# A helical minibinder against a DUF6970 domain

The starting design was a 76-residue minibinder set against a DUF6970 domain-containing protein from Flavobacteriaceae.

Target sequence: MKKLTLIICIILSISSCEKNDDEINYPTCLQTRINNFIENYGVQNPRSNIKKYTYQNQSVYIFYANNVSDEHFSVIDENCNTICSFGSIAGNNTCDNWESAELIETVWTDNR

Starting binder: SEQDREFRRFLRRVRDFLRRFQRGELSEEEAEREFQEFEEEFQEFRQYPEFRNDGQFQFYYQQYKDDRQEWRKRQQ

Predicted complex (target, then binder):
């Protein structure tokens, strides 16, 4: 009688740990930028996306909107502060040693 | 200058290549050839600080590296 109860408790413990891993892997403040983009622009080709990099010992993000061909590009920290940028027209670049950055992953893609 | 015009033309060629690659508009043979060719050209321009530090260069070079990594993953 008691032996079957132990097995059931173990199985339930394992099952309850699996369900919570649909995590957004970007700062919550970027969700507002994503929502504004979705409300104001259609689906792009190539798809708009956000990539995460390691740069200067911190996580940073670039939002690739892909809705214009000649755009100012901002490197954004975990608090959505712009650290530095790349200017398109004059080739302006305020990102010291950007080549040291390493791609971690794409953290959002516009799948509409 | 003529060198600057050549540099800006190179960046436009990179942009056009990356757009076609990202849209799936290149054959496997075309993509392989273009990645090899652009790799050499990137390394040539990178030798010069005035080109390497350019903001368009760093933006397109980063996108190129990201797409090259995706391409290599597709090859195996």

Helix 4 made most of the contacts. Its F59 rested on target Y64 and F73, Q62 and D66 reached target Y53, and the G55 backbone hydrogen-bonded to target G91. Binder R46, R52 and Q58 gathered around target E99, while Q22 and R23 on helix 1 met the target loop at N45 and P46.

All structures here were computed, as was every verdict on whether a replacement strengthened binding, weakened it or left it alone; nothing was measured.

## Helix 1 and the loops it faces

R19L+R23Q had far lower predicted affinity than the starting design. Binder R23 had packed against target N45 and hydrogen-bonded to its backbone, whereas the shorter glutamine only grazed it. L19 brushed target P46, little improvement on the unengaged arginine, and binder F59 lost its packing on target Y64.

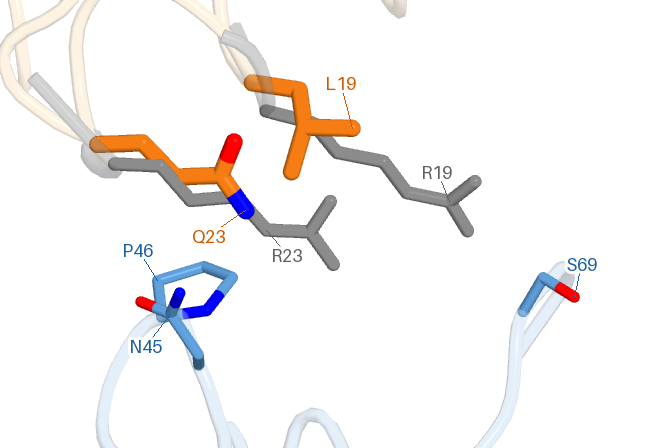
R19L+R23Q near target N45, P46 and S69, with old side chains gray, new ones orange and target residues blue. These views use one predicted model apiece and draw its polar contacts as dashes; the text counts only contacts that most of the models share.

Predicted affinity also fell steeply with Q22R+R46M, for which no reliable complex emerged. Binder Q22 had packed on target P46, and R46 had formed a salt bridge with target E99. Methionine cannot pair with a carboxylate, but either replacement could have been responsible.

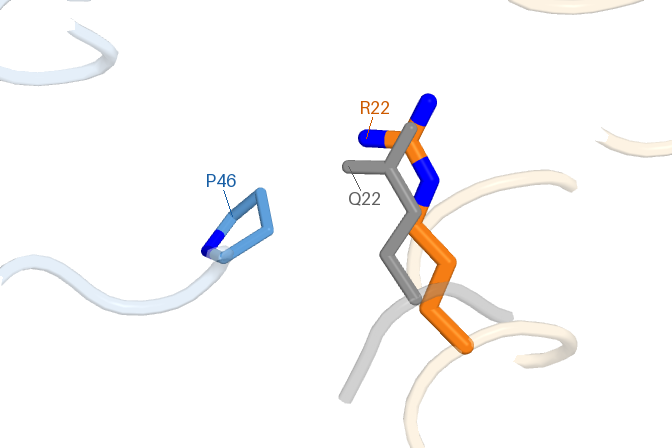
Q22R beside target P46.

R8W+R19M+G55N gave much lower predicted affinity and an uncertain placement. The binder's two arginines had contributed little, whereas G55 had bonded backbone to backbone with target G91. So close an approach may leave no room for asparagine.

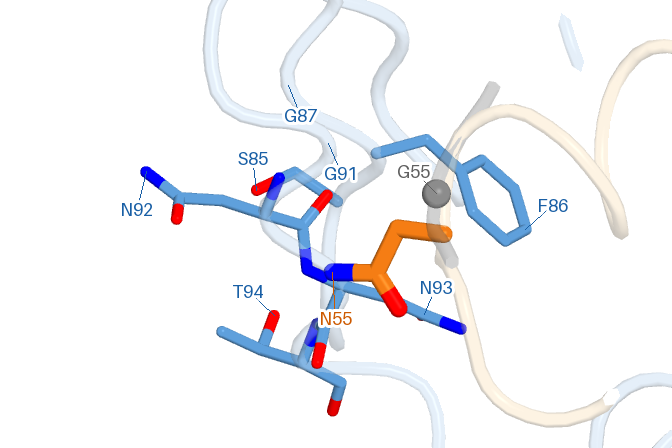
G55N laid onto the earlier pose, near target F86, G87, G91 and N93.

## Helices 3 and 4 against the target's strands and loops

R52D+D54G+Q62R left predicted affinity about level, so the starting design remained the running best. Binder R62 traded the glutamine's contacts with target Y53 and W98 for a hydrogen bond to the A101 backbone. D52 let go of target E99, and G54 only skimmed N93. As the binder shifted, R8 and L11 gained target I89 and R19 reached target N66, perhaps offsetting the hydrogen bonds and salt bridge lost at target G91 and E99.

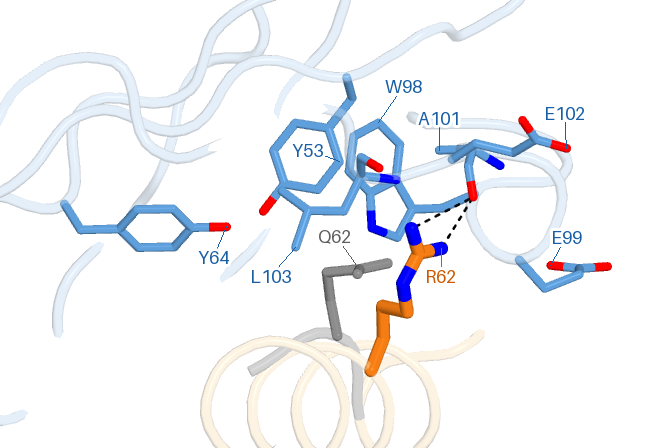
Q62R among target Y53, W98, A101 and L103.

With F59M+D66L, predicted affinity was far lower and the binder could not be placed with confidence. Methionine removed the ring that had lain on target Y64 and F73. Leucine could not reproduce the hydrogen bond from binder D66 to target Y53, or its charge beside target K51.

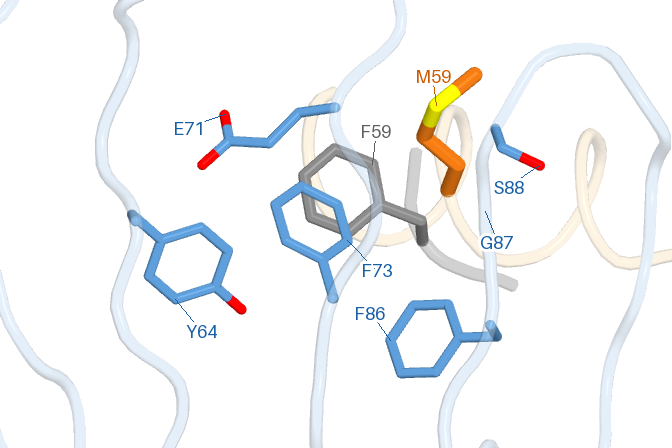
F59M near target Y64, F73 and F86.

R52M+Q56A made no appreciable difference to predicted affinity and was not kept. Binder M52 packed on target E99 as arginine had, suggesting that charge was dispensable here. A56, like the glutamine, only grazed target G87, S88 and G91, although binder Q58 lost its hold on E99.

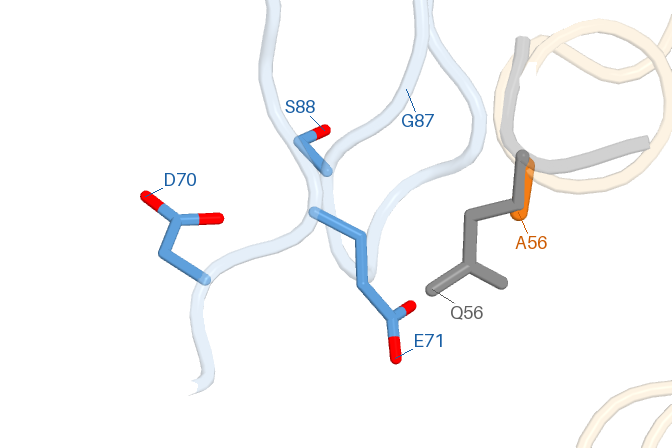
Q56A near target D70, E71, G87 and S88.

E6R+G55P sharply lowered predicted affinity, leaving no dependable pose. Binder E6 had made no lasting contact, so suspicion fell on proline, which lacks the backbone amide hydrogen and adds a ring where G55 had approached target G91.

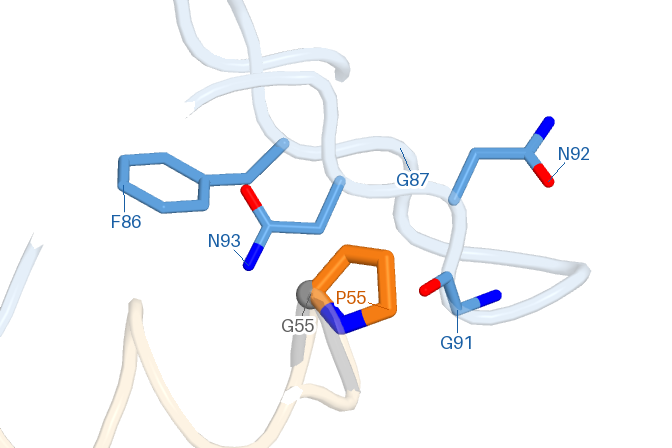
G55P laid onto the earlier pose, near target F86, G87, G91 and N93.

For R52Y+F59W, predicted affinity was much lower, again without a trustworthy complex. Both replacements introduced bulky rings, one by target E99 and the other by target Y64 and F73. Tryptophan may have been too large for the phenylalanine's site, but it was not tested alone.

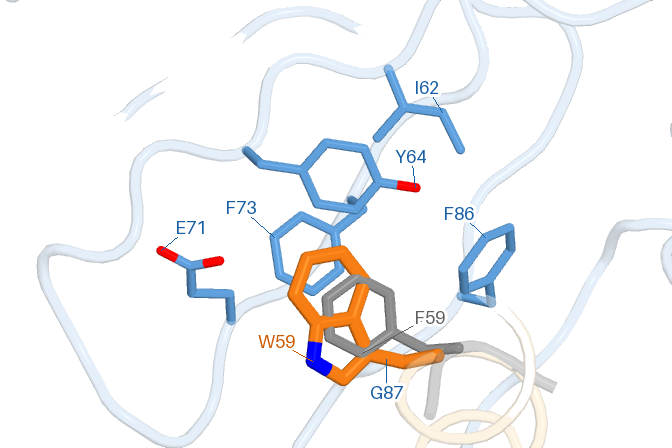
F59W among target I62, Y64, F73 and F86.

G55S+F59L+D66V brought a large drop in predicted affinity. In a shifted pose, binder S55 bonded to the target C95 backbone and L59 packed on target F73, F86 and W98. However, V66 merely brushed target L103, without the aspartate's bond to Y53. Binder Q62 gained the target A101 backbone, but N53, Q58 and Q63 lost contacts with target N93, E99 and Y64, respectively. The new contacts apparently did not repay the displacement.

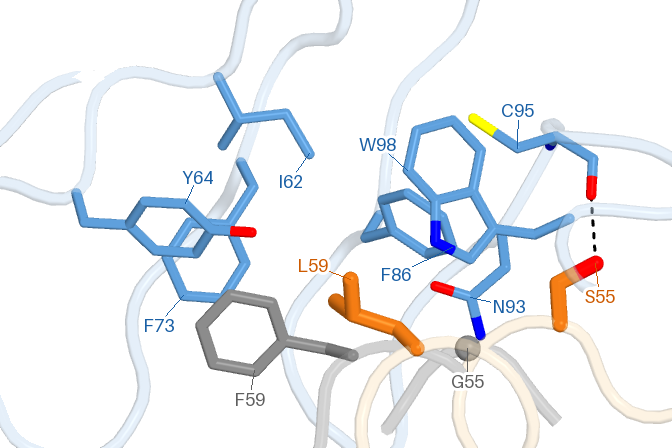
G55S+F59L near target F73, F86, C95 and W98.

## Around target E99 and the neighbouring aromatic patch

Predicted affinity was far lower for R46Y+K65E, whose position on the target was unresolved. Tyrosine removed binder R46's salt bridge to target E99, while E65 put a negative charge where lysine had grazed that same glutamate. Repulsion could have compounded the lost pairing.

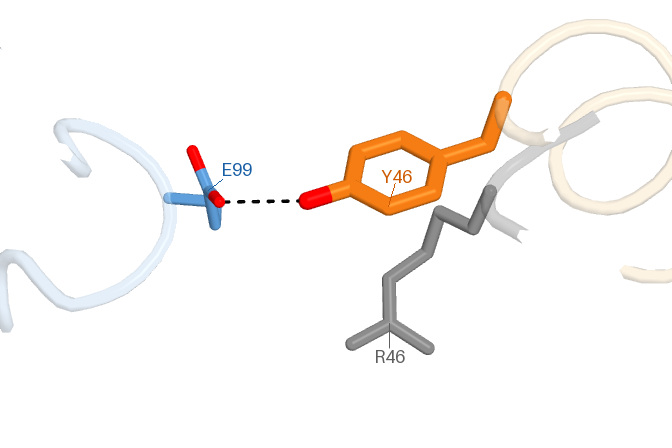
R46Y beside target E99.

F59M+D66M yielded much lower predicted affinity and no convincing pose. As in F59M+D66L, the binder gave up both its ring against target Y64 and F73 and its hydrogen bond to target Y53. A more flexible side chain at 66 did not rescue the combination.

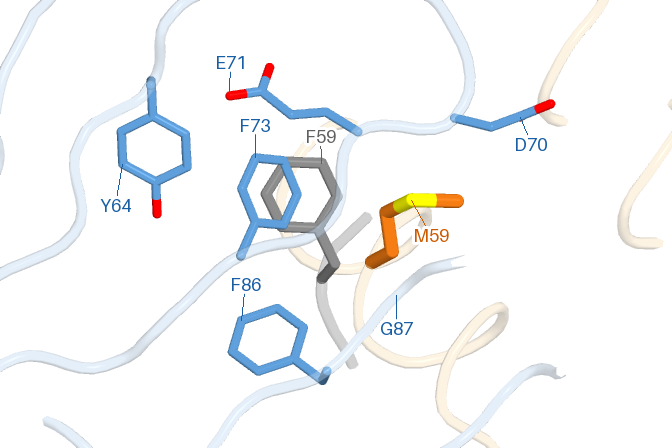
F59M near target Y64, E71, F73 and F86.

R46M+K65F likewise took predicted affinity far down, with the complex poorly defined. Binder R46 had paired with target E99 and K65 had lain at its edge. Two nonpolar replacements probably made poor neighbours for the carboxylate.

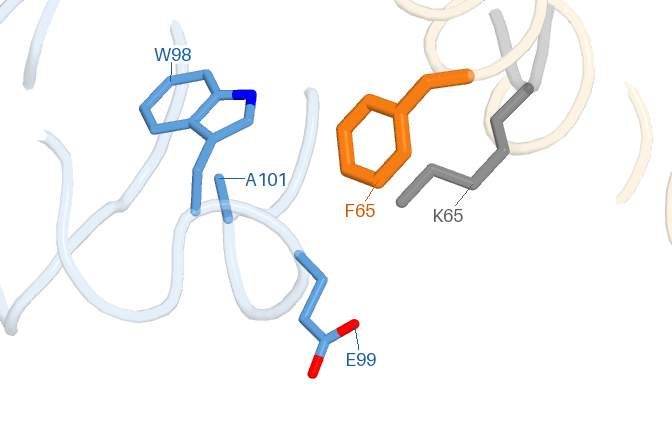
K65F near target W98, E99 and A101.

F59L+Q62R had higher predicted affinity and became the running best. Binder L59 kept target F73 and exchanged Y64 for E71 and F86, so a ring was not essential. R62 retained the packing on target Y53 and hydrogen-bonded to the A101 backbone instead of W98; arginine's long reach and donor groups suit a backbone carbonyl. Each replacement had appeared before without a gain, so the accompanying changes evidently mattered.

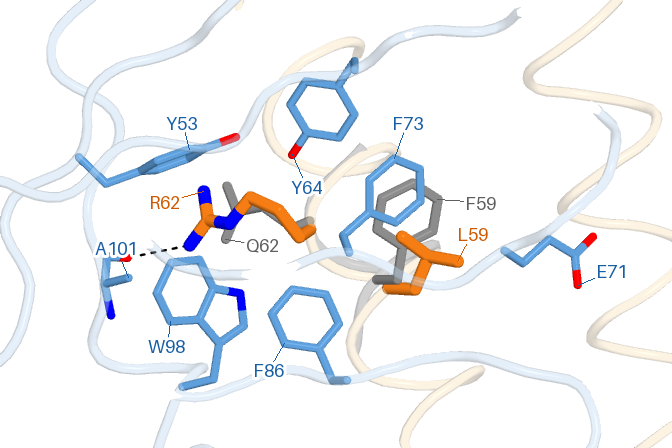
F59L+Q62R among target Y53, E71, F73, F86 and A101.

On that background, L59F+Y64F+W71F raised predicted affinity again and was carried forward. The restored binder F59 packed on target Y64, F73, F86 and W98, a fuller aromatic setting than it had originally occupied. The binder's own positions 64 and 71 made no steady target contact before or after, so any effect of theirs was presumably indirect. The pose shifted, bringing binder R8 and L11 onto target I89, while R52, N53 and G55 gave up contacts with target E99, N93 and G87.

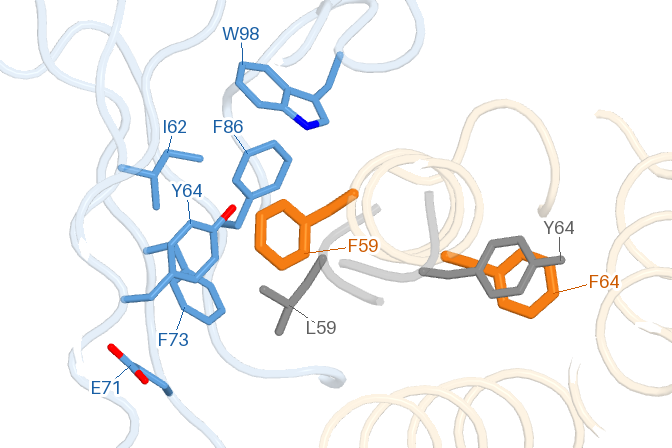
Binder L59F+Y64F near target Y64, F73, F86 and W98.

## The flanks of the interface and the face of helix 4

With R23A+R46Y, predicted affinity was higher than for the running best, which this mutant replaced. Binder A23 still packed on target N45, though it lost the arginine's hydrogen bond and its contact with P46. Y46 hydrogen-bonded to target E99 in place of the salt bridge. Binder R19 also packed on target S69 and bonded to the V68 and S69 backbones, which may explain the gain. The earlier drop with R46Y+K65E could therefore have reflected E65 or the different background.

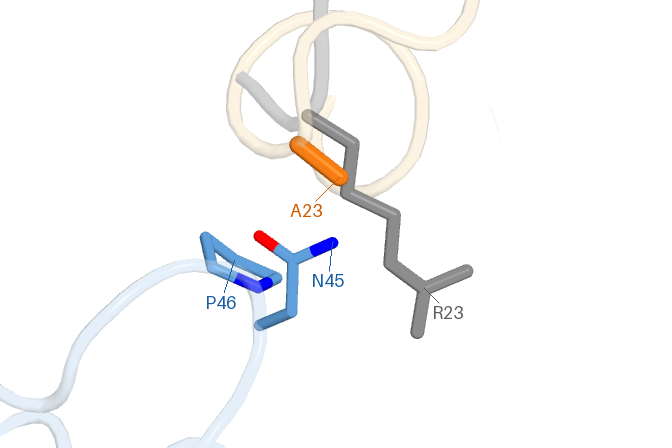
R23A beside target N45 and P46.

E25V+Q58P lowered predicted affinity greatly. Binder Q58 had packed on target W98 and E99 and bonded to their backbones; proline, which has no polar side chain and can distort a helix, scarcely reached E99. V25 lost only a glancing contact with target N45. Helix 1 slid, gaining packing on target N45 and P46 as binder R8, L11 and R12 lost contacts with I89.

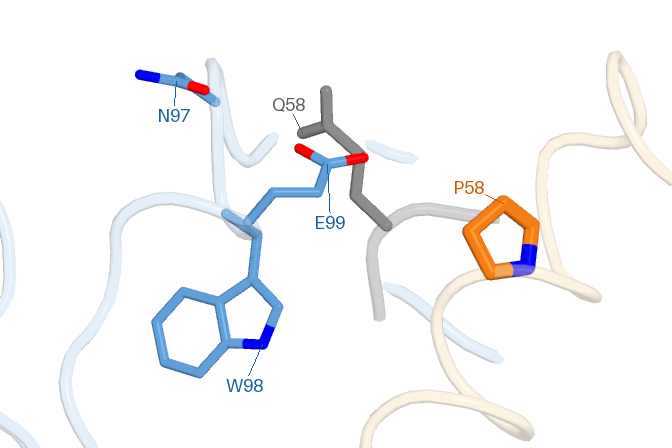
Q58P near target N97, W98 and E99.

Predicted affinity was lower for L11I+A23G+F59M, which adopted a different pose. Binder I11 no longer held target I89, and G23, lacking alanine's methyl group, left target N45. M59 kept target Y64 and F73 but not F86 or W98. Packing thinned at every replaced site, so no single change could be blamed.

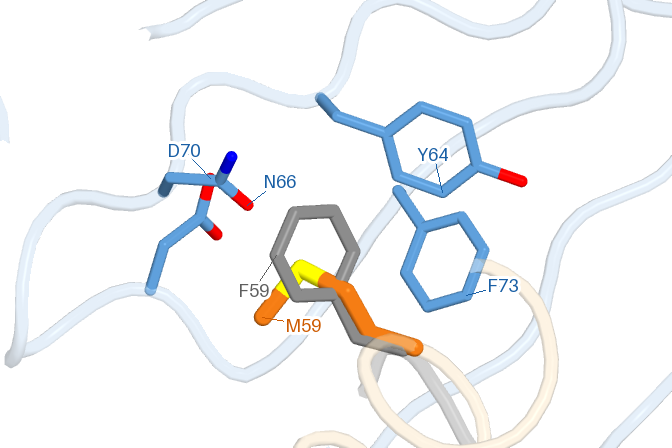
F59M near target Y64, N66, D70 and F73, with the old binder laid onto the new pose.

E25Y+Q56H+F59R resulted in far lower predicted affinity. Binder Q56 had by now been bonding to the target G87 and S88 backbones and packing on I89, whereas histidine only brushed that loop. R59 bonded to the target S69 backbone but kept just F73 of the aromatic patch, probably a poor home for a charge. Y25 found no partner. The shifted binder gained contacts with target E99 and Y53, but its R8 and L11 left I89.

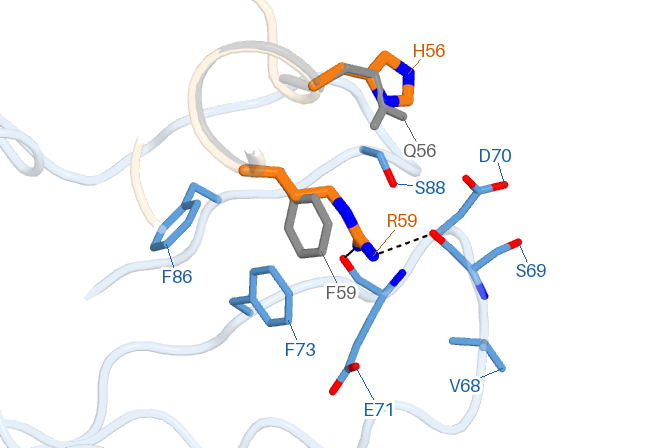
Q56H+F59R near target S69, D70, F73 and S88, with the old binder laid onto the new pose.

G55P+Q69R cut predicted affinity heavily and gave no reliable placement. Binder Q69 had made no steady contact, and G55 was by then only grazing target F86 and N93. Those light contacts do not explain the loss, though proline may have crowded the loop or strained the backbone.

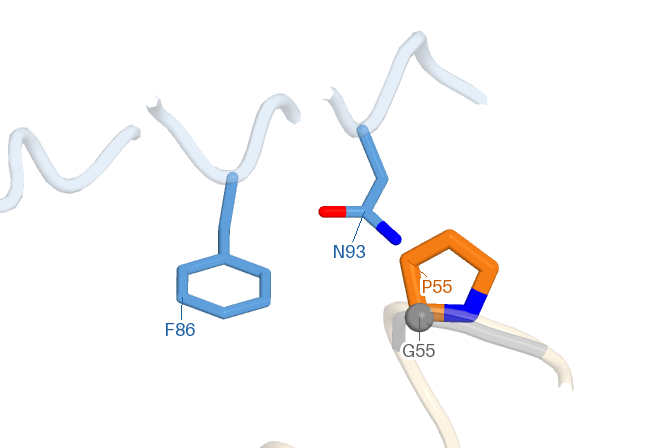
G55P laid onto the earlier pose, near target F86 and N93.

## What this target wants from a binder

The best design overall carried R23A+R46Y+Q62R+Y64F+W71F, with a confidently modelled interface and far higher predicted affinity than the start.

Final binder: SEQDREFRRFLRRVRDFLRRFQAGELSEEEAEREFQEFEEEFQEFYQYPEFRNDGQFQFYYRQFKDDRQEFRKRQQ

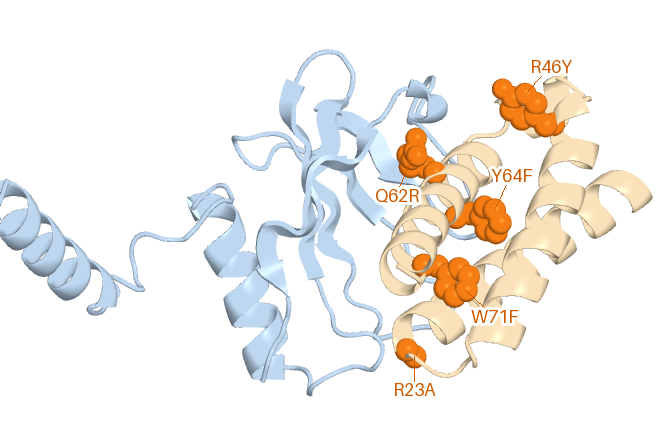
The whole final complex, with the target pale blue, the binder pale orange and side chains that differ from the start as orange spheres.

The predictions favor a hydrophobic side chain at binder position 59, with phenylalanine spanning target Y64, F73, F86 and W98 and leucine a workable alternative. Around it, they favor long polar side chains that reach the target's backbone: Q56 to G87 and S88, Q58 to W98 and E99, and R62 to A101. Target E99 appears to want a polar partner at binder 46, either tyrosine or arginine.

Target I89 offers another anchor, covered by binder R8, L11, R12, Q56 and Y60. Further along helix 1, the modelled R15 and R19 formed salt bridges with target D70 and E71, so positive charge suits that acidic loop. Binder Q22 and a small A23 sufficed against target P46 and N45.

The predictions argue for keeping binder G55 and D66, which packed on target L103, since every mutant replacing either fared much worse. They also argue against proline at binder 55 or 58, methionine at 46, glutamate or phenylalanine at 65, and methionine, tryptophan or arginine at 59. Because the replacements always came in groups, these preferences are inferences from combinations.